Designing an antibody against a bacterial putative addiction module antidote protein

This site poses a problem of mixed chemistry. Its helices and loops place aromatic and aliphatic side chains among aspartates, glutamates and lysines, so a binder must cover nonpolar surface without leaving buried charges unpaired. The target is a bacterial putative addiction module antidote protein, and the binder is an antibody Fv.

Target sequence: MAKKTKKPYREHDADFVTRLKDPEFAYEYLKATLDEKDMPEVFMDALSHVAKAKGVREIATETKLNRENLYKLLSKDGNPTLSSLYSILDALGLKLSLEPKKKAI

Starting design: VH: QVQLVQSGAEVKKPGSSVKVSCKASGYFAEIFRASWVRQAPGQGLEYLGIIVIGVGRPNYNEKFKGRVTITADKSTSTAYMELSSLRSEDTAVYYCARLVTTESYRNRASDVWGQGTMVTVSS VL: DVVMTQSPLSLPVTLGQPASISCRSSQSLNESLADESLYWFQQRPGQSPRRLIYKLSNRDSGVPDRFSGSGSGTDFTLKISRVEAEDVGVYYCMQRLRGQYTFGQGTKLEIK

The two are predicted to dock like this:
């Protein structure tokens, strides 16, 4: 298996990264991490993976955010402002929305 | 649809370790959320921990105090649960499960359980 | 440490009659998350567990509407409006809080 560092050249990690560039796969990936609202670091890890797959440089250009700040915001313990999160998601082809809770019966 | 297949039954001696695997197949198996639950003979259910395979960050039941290690290999869509320093009280069926409550375009709130892996700890 | 206490632990029921299982959390929950933290599972004889109810009152896909969940605060209830033979098994409540999942001790439902 390789050879993640070696392959250029790691066939599966490259495959997963390529899948994260697909907006539908990225949406499902991020959505899967929201089931644990008391573990926000899981969502931030997933967001970082998606953003890096698209390219932090490209996102910085689209959002007009400083590239260095963007790397910091996407760290495991990053805490972006609502404005920054909105911009990053938009650059990923995603939007933030709300849904009402289902009514208890 | 997602299926979960676990590794086979194991017999272990006290003080050793066991590593149970849970392979996911089906739609988006590589981002499968895996929960681990065990059940001693004639007893109730007990949670061990959870991992999202693609992310690789586990969360553990505090009761096990570093005896449990949960990992994942996204290349094979497989989650692993390793329990160390085994005691006779660890004799149980170990389940992996997908317990999704968040609905998405491709997924509805539902659960899927592996077939269970019997681990017997005896001297 | 959260403890989930079920009652009764054994529940003999006549076919076609209603059944009610109570679950109480030892953790006083002061947040709206409490009502969304409660789950119910069924385990039929010789089978893996199956989730019935998630987040207090939501039925999983394929769960019959004779099953309903309710409650608030620390007190929760699973109701079966008309018990059928296939409902025999053990029922567990579970509370999920801060990444911790705590099961009740189980209620064995059986037909009289």
């Amino acid at each position: 298996m390789a050879k993640k560092t070696k392959k250029p050249y790691r066939e599966h990690d490259a495959d997963f990264v390529t899948r994260l560039k697909d907006p539908e796969f990225a949406y499902e990936y991020l959505k899967a991490t929201l089931d644990e609202k008391d573990m926000p670091e899981v969502f931030m890890d997933a967001l970082s993976h998606v953003a890096k797959a698209k390219g932090v440089r490209e996102i910085a250009t689209e959002t007009k955010l400083n590239r260095e700040n963007l790397y910091k915001l996407l760290s495991k313990d990053g805490n972006p402002t609502l404005s920054s999160l909105y911009s990053i998601l938009d650059a990923l082809g995603l939007k933030l929305s709300l849904e009402p809770k289902k009514k208890a019966i | 649809q997602v299926q979960l297949v676990q590794s086979g039954a194991e017999v272990k001696k006290p003080g050793s370790s066991v590593k149970v695997s849970c392979k996911a197949s089906g739609y988006f198996a590589e981002i499968f959320r895996a929960s681990w639950v065990r059940q001693a003979p004639g007893q109730g259910l007990e949670y061990l921990g959870i991992i999202v395979i693609g992310v690789g960050r586990p969360n553990y039941n505090e009761k096990f105090k570093g005896r449990v290690t949960i990992t994942a290999d996204k290349s094979t869509s497989t989650a692993y649960m390793e329990l160390s320093s085994l005691r006779s009280e660890d004799t149980a069926v170990y389940y992996c499960a997908r317990l999704v409550t968040t609905e998405s375009y491709r997924n509805r709130a539902s659960d899927v359980w592996g077939q269970g892996t019997m681990v017997t700890v005896s001297s | 440490d959260v403890v989930m206490t079920q009652s009764p632990l054994s529940l003999p029921v006549t076919l076609g009659q209603p059944a009610s299982i109570s679950c109480r959390s030892s953790q006083s929950l002061n947040e709206s998350l409490a009502d969304e933290s409660l789950y119910w599972f069924q385990q039929r004889p010789g089978q893996s567990p199956r989730r019935l109810i998630y987040k207090l009152s939501n039925r999983d896909s394929g769960v019959p509407d004779r099953f309903s969940g309710s409650g608030s605060g620390t007190d929760f209830t699973l109701k079966i409006s008309r018990v059928e033979a296939e409902d025999v098994g053990v029922y567990y409540c579970m509370q999920r809080l801060r990444g911790q999942y705590t099961f009740g001790q189980g209620t064995k439902l059986e037909i009289k």

Residues are numbered sequentially along each chain, not by an antibody scheme. All structures and binding outcomes here are computed predictions, and none is an experimental measurement. Each variant is compared with the parent, the best design so far.

1. Heavy-chain V55→E/T102→R greatly reduces predicted binding. In the parent, V55 rests against target Y29, V42 and D45, while T102 hydrogen-bonds to target D35 and lies against K31. The variant cannot be placed reliably, but both mutations plausibly bring like charges together: glutamate beside D45, arginine beside K31.

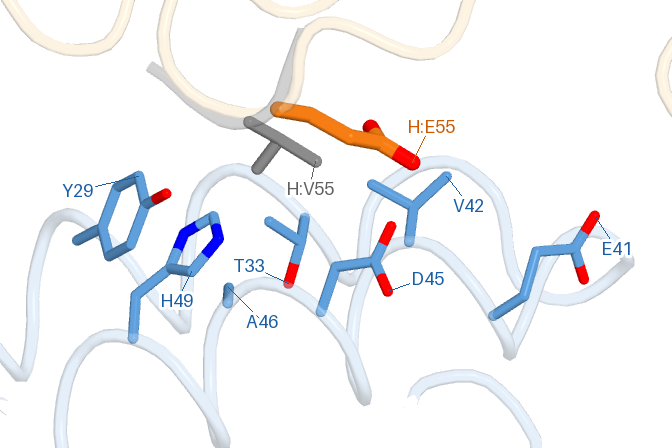
Heavy-chain V55→E laid onto the parent's pose near target Y29, V42 and D45, with the old side chain gray, the new one orange and target residues blue. The close-ups each come from a single predicted structure, whose polar contacts are dashed; the text goes by what most predictions agree on, which may be fewer bonds.

2. Heavy-chain Y27→F with light-chain R96→E is predicted to destabilize the complex. Heavy-chain Y27 only grazes target E24, whereas R96 forms a salt bridge with target E36 and hydrogen-bonds to the D35 backbone. No dependable structure emerges, but reversing the charge beside these acids seems the likelier cause.

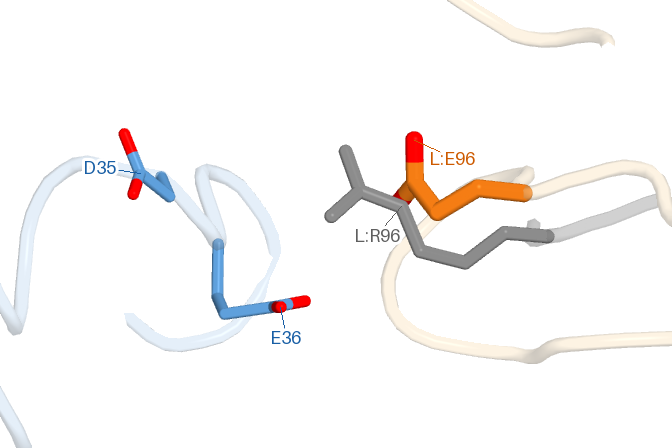
Light-chain R96→E beside target D35 and E36.

3. With heavy-chain I31→W/R57→N, predicted binding is sharply reduced. I31 sits among target F16, F25, E28 and Y29, and R57 pairs with target D45. The new arrangement is uncertain, but tryptophan may overfill the niche, and asparagine cannot preserve the salt bridge.

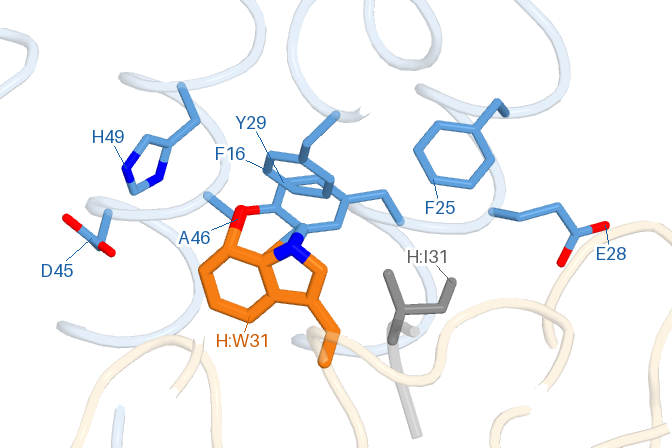
Heavy-chain I31→W among target F16, F25, E28 and Y29.

4. Heavy-chain I31→L/N59→D with light-chain L56→I is predicted to destabilize the complex strongly, leaving no trustworthy pose. Leucine may fit the aromatic niche less well than isoleucine, and aspartate adds charge where N59 touches target M39. L56 has no consistent contact in the parent. These effects cannot be separated.

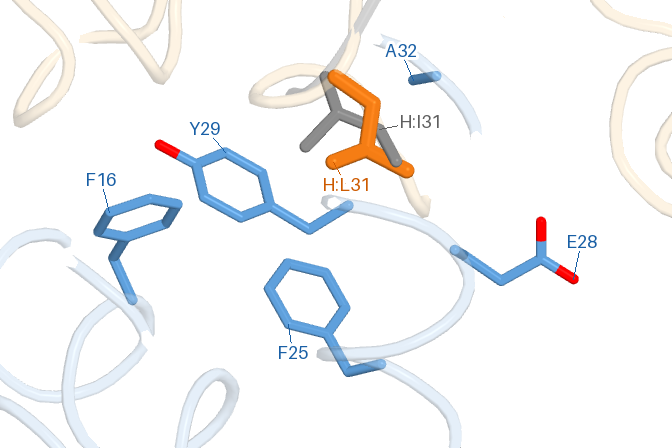
Heavy-chain I31→L near target F16, F25 and Y29.

5. Heavy-chain R106→H leaves predicted binding essentially unchanged and is not kept. Histidine retains the backbone hydrogen bond to target E28 but loses the salt bridge to target E24, suggesting that this charge pair contributes little.

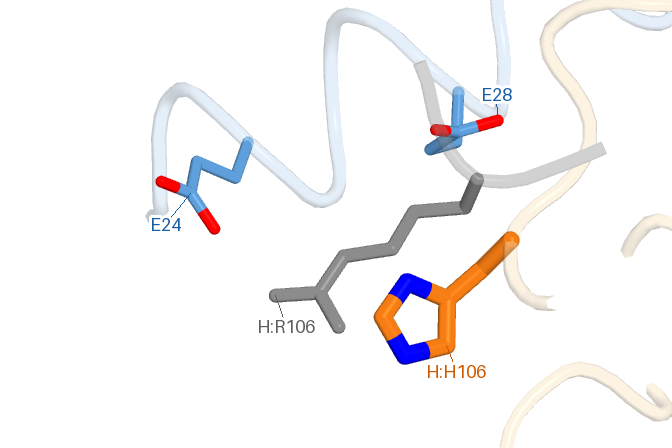
Heavy-chain R106→H beside target E24 and E28.

6. Heavy-chain R33→D/G54→E with light-chain R96→L greatly reduces predicted binding. Both arginines form salt bridges with target E36 in the parent, and the G54 backbone hydrogen-bonds to target Y29. The variant has no reliable placement, but removing positive charges and adding negative ones probably repels this acidic surface.

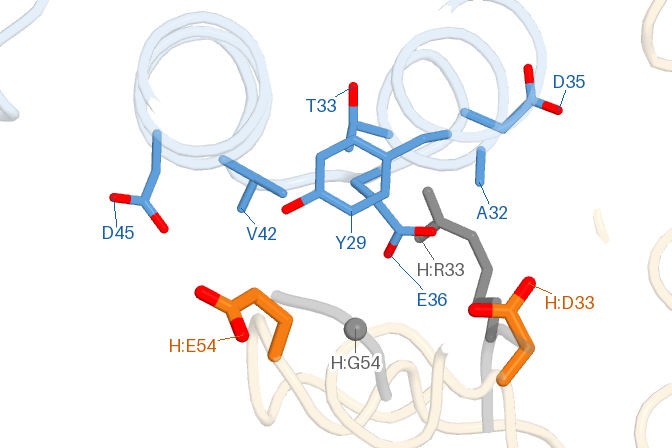
Heavy-chain R33→D/G54→E near target Y29, D35, E36 and D45.

7. Heavy-chain F28→N/V52→F/V55→L improves predicted binding, and this variant becomes the parent. Where V52 only brushes target V42, F52 lies against both T33 and V42. L55 keeps target Y29 and D45 and trades V42 for A46 and H49. N28 gives up the phenylalanine's contacts with target F25 and E28. Fuller nonpolar coverage from positions 52 and 55 plausibly outweighs that loss, though no mutation is tested alone.

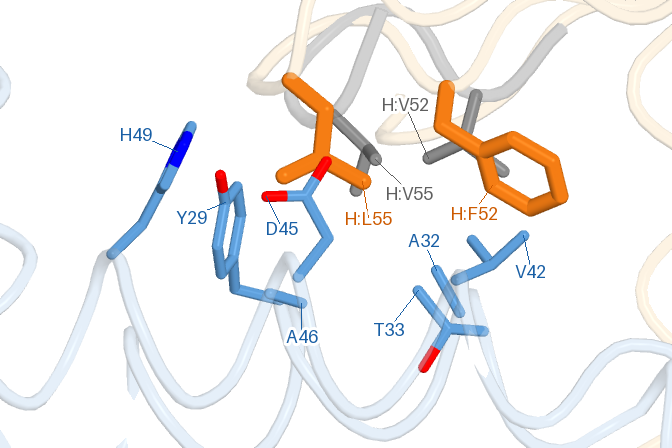
Heavy-chain V52→F/V55→L near target T33, V42, A46 and H49.

8. Predicted binding is reduced by heavy-chain G54→A/L55→F with light-chain S57→N. F55 keeps leucine's partners and adds target V42, while positions 54 and 57 remain marginal. Elsewhere, heavy-chain T101 loses a hydrogen bond to target D35, and heavy-chain K74 leaves target F16. The added bulk may disturb how the antibody sits.

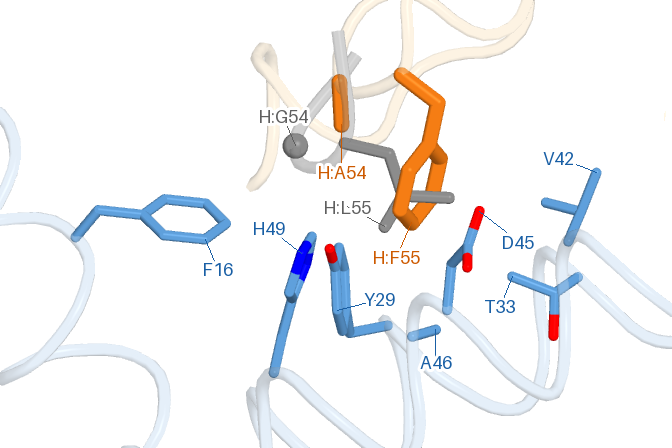
Heavy-chain G54→A/L55→F near target Y29, V42, D45 and H49.

9. With heavy-chain T102→F, predicted binding is about the same, and the parent stays. Phenylalanine keeps target K31 and exchanges a hydrogen bond to D35 for contact with A32. Light-chain K55 gains a salt bridge to target D35, which may compensate.

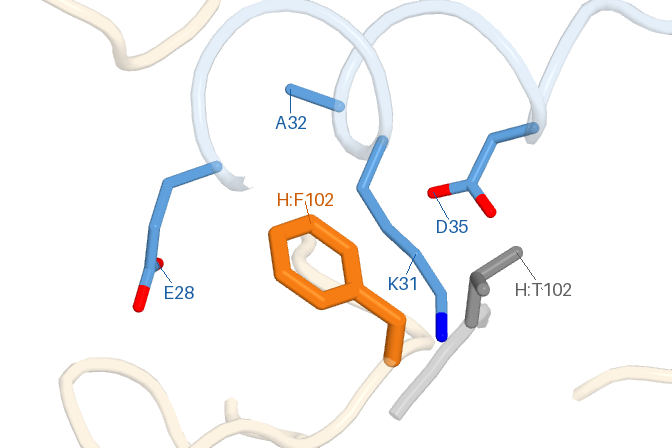
Heavy-chain T102→F beside target K31, A32 and D35.

10. Heavy-chain E30→W also leaves predicted binding effectively unchanged and is not carried forward. Tryptophan keeps target F25 and adds F16, but forfeits the salt bridge to target R19. Aromatic contact appears roughly to balance the lost interactions.

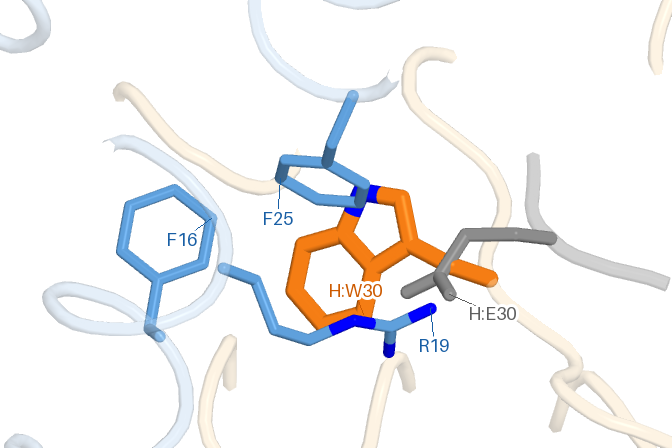
Heavy-chain E30→W near target F16, R19 and F25.

11. Heavy-chain R33→W is predicted to stabilize the complex and enters the parent. Arginine forms salt bridges with target D35 and E36. Tryptophan loses these but preserves the hydrogen bond to the target A32 backbone and spreads across T33, E36, M39 and V42. Heavy-chain F52 also gains target Y29 and A32. A broad ring that can still donate a hydrogen bond apparently suits this spot better than a charge, which is costly to remove from water.

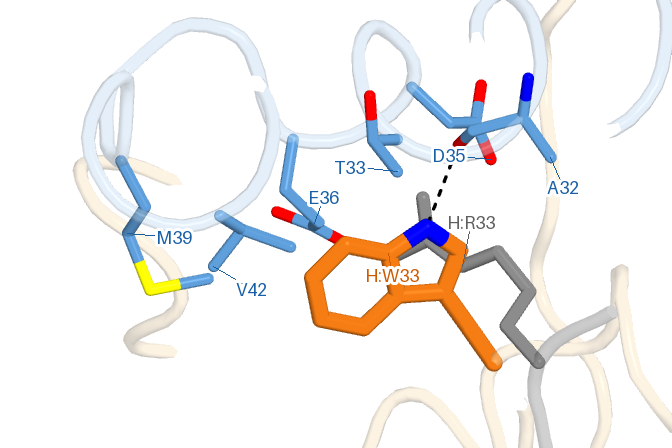
Heavy-chain R33→W among target A32, T33, E36, M39 and V42.

12. Light-chain D35→Y/Y101→R improves predicted binding, and both mutations are carried forward. The aspartate only skims target A104, whereas Y35 lies along target K102 and hydrogen-bonds to its backbone. R101 replaces a hydrogen bond to target E36 with a salt bridge, perhaps restoring the charge pairing surrendered at heavy-chain position 33. Either mutation, or both, could account for the gain.

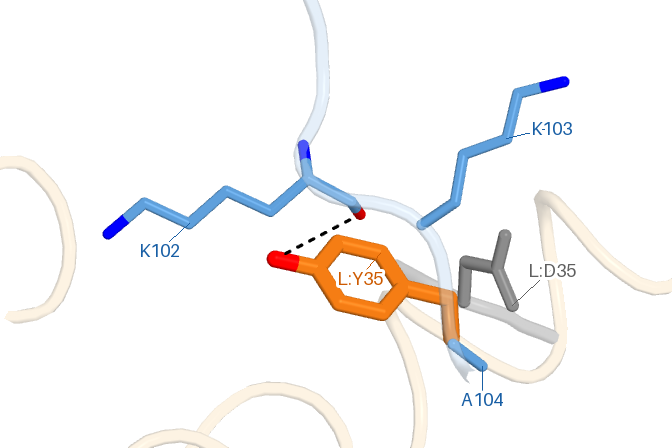
Light-chain D35→Y beside target K102, K103 and A104.

13. Heavy-chain S104→K reduces predicted binding. Serine fits against target Y27 and K31 and hydrogen-bonds to E28, while lysine makes no lasting contact. Nearby heavy-chain T101 and R106 also lose backbone hydrogen bonds to the target. Lysine is probably too long here and may be repelled by target K31.

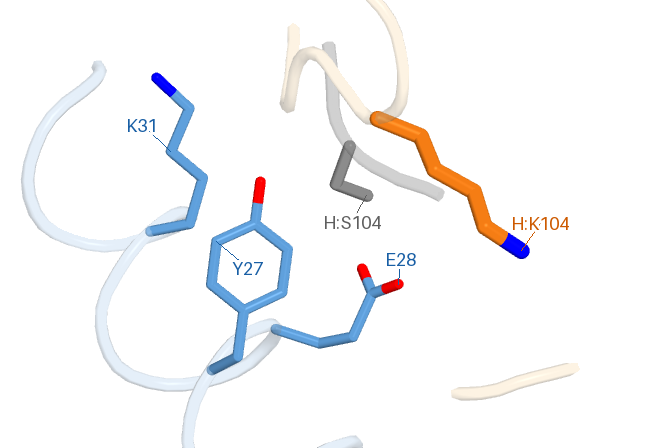
Heavy-chain S104→K near target Y27, E28 and K31.

14. Heavy-chain F52→L/L55→Q is predicted to destabilize the complex severely. F52 covers target Y29, A32, T33 and V42, a patch that leucine scarcely reaches. Q55 hydrogen-bonds to target Y29 and the V42 backbone but abandons A46 and H49. The new polar bonds seem unable to replace the lost packing.

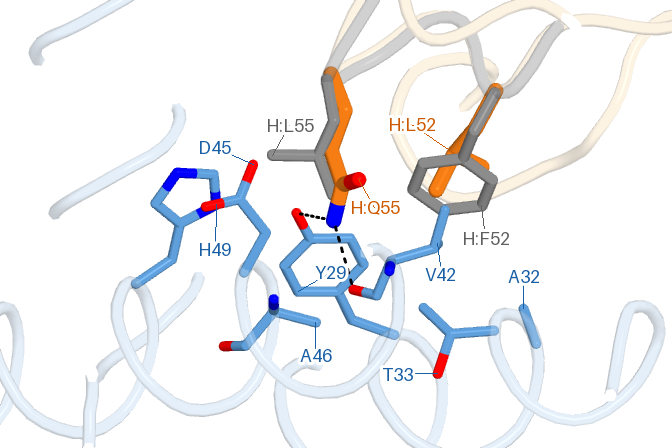
Heavy-chain F52→L/L55→Q near target Y29, T33, V42 and H49.

15. Heavy-chain T101→R with light-chain Y35→W reduces predicted binding. The arginine loses threonine's backbone hydrogen bond to target D35, and the tryptophan loses tyrosine's hold on target K102. Either larger side chain may fit poorly, even though arginine's charge complements the nearby aspartate.

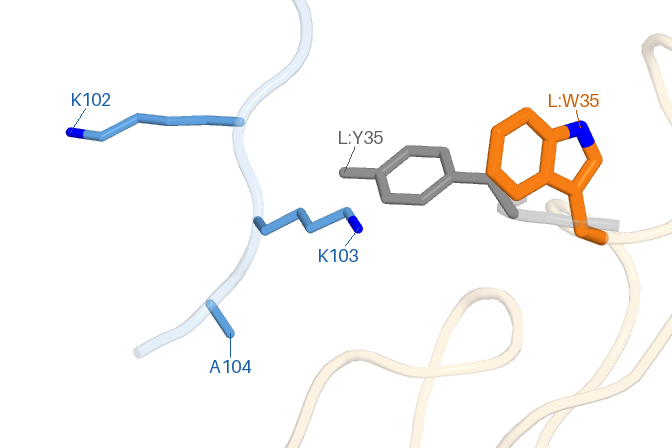
Light-chain Y35→W near target K102, K103 and A104.

16. For heavy-chain E30→M/I31→V/W33→L, predicted binding is greatly reduced. M30 touches target F25 but cannot form the salt bridge to R19, and V31 loses steady contact with the aromatic niche. L33 retains only target E36, without the hydrogen bond to A32. Since an earlier variant tolerates losing the R19 bridge, the smaller side chains at 31 and 33 are the likelier causes.

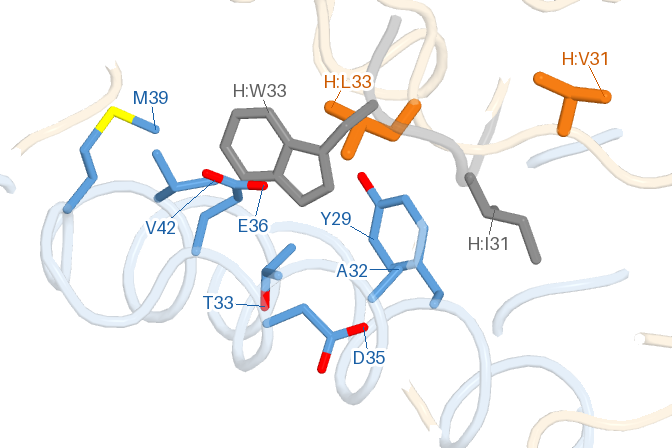
Heavy-chain I31→V/W33→L near target Y29, A32, E36 and M39.

17. Heavy-chain I31→V/W33→R/V100→T is predicted to destabilize the complex strongly. V31 again disengages, and R33 regains salt bridges to target D35 and E36 while losing T33, M39 and V42. Position 100 stays peripheral, and the antibody shifts on the target. Undoing the favorable tryptophan probably explains part of the loss, and shortening I31 may add to it.

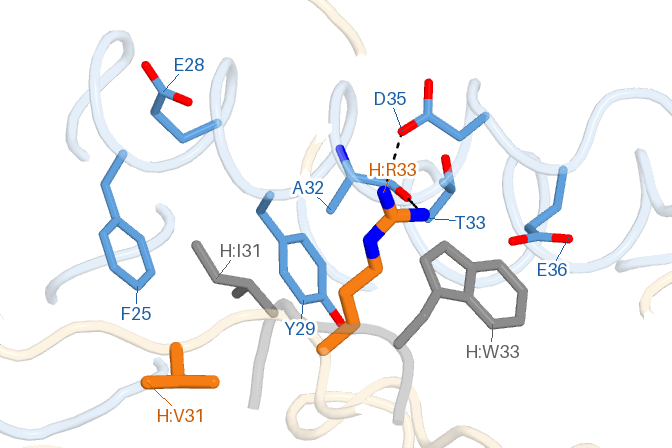
Heavy-chain I31→V/W33→R near target F25, Y29, D35 and E36.

The best design overall is variant 12, which carries heavy-chain F28→N/R33→W/V52→F/V55→L and light-chain D35→Y/Y101→R. Its predicted binding is greatly improved over the start, and its interface is modelled with confidence.

Final design: VH: QVQLVQSGAEVKKPGSSVKVSCKASGYNAEIFWASWVRQAPGQGLEYLGIIFIGLGRPNYNEKFKGRVTITADKSTSTAYMELSSLRSEDTAVYYCARLVTTESYRNRASDVWGQGTMVTVSS VL: DVVMTQSPLSLPVTLGQPASISCRSSQSLNESLAYESLYWFQQRPGQSPRRLIYKLSNRDSGVPDRFSGSGSGTDFTLKISRVEAEDVGVYYCMQRLRGQRTFGQGTKLEIK

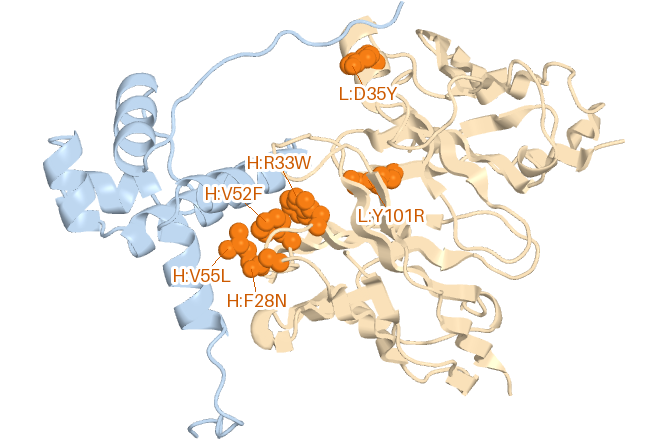
The final complex, with the target pale blue, the binder pale orange and side chains that differ from the start as orange spheres.

For this target, the predictions favor a closely fitted nonpolar center on the heavy chain: isoleucine at 31 among target F16, F25 and Y29, tryptophan at 33 and phenylalanine at 52 over target T33 and V42, and leucine at 55 toward target A46 and H49. Of these preferences, only the tryptophan is isolated by a single mutation.

Around that center, they favor matched polar partners. Light-chain R96 and R101 pair with target E36, heavy-chain R57 pairs with target D45, and light-chain Y35 holds target K102. Small heavy-chain T101 and S104 hydrogen-bond to target D35 and E28, respectively, while heavy-chain positions 30, 102 and 106 each tolerate a substitution. The predictions argue against adding acids opposite the target's acids, reshaping heavy-chain I31, shrinking the central aromatics, or putting long, positively charged side chains at heavy-chain 101 and 104.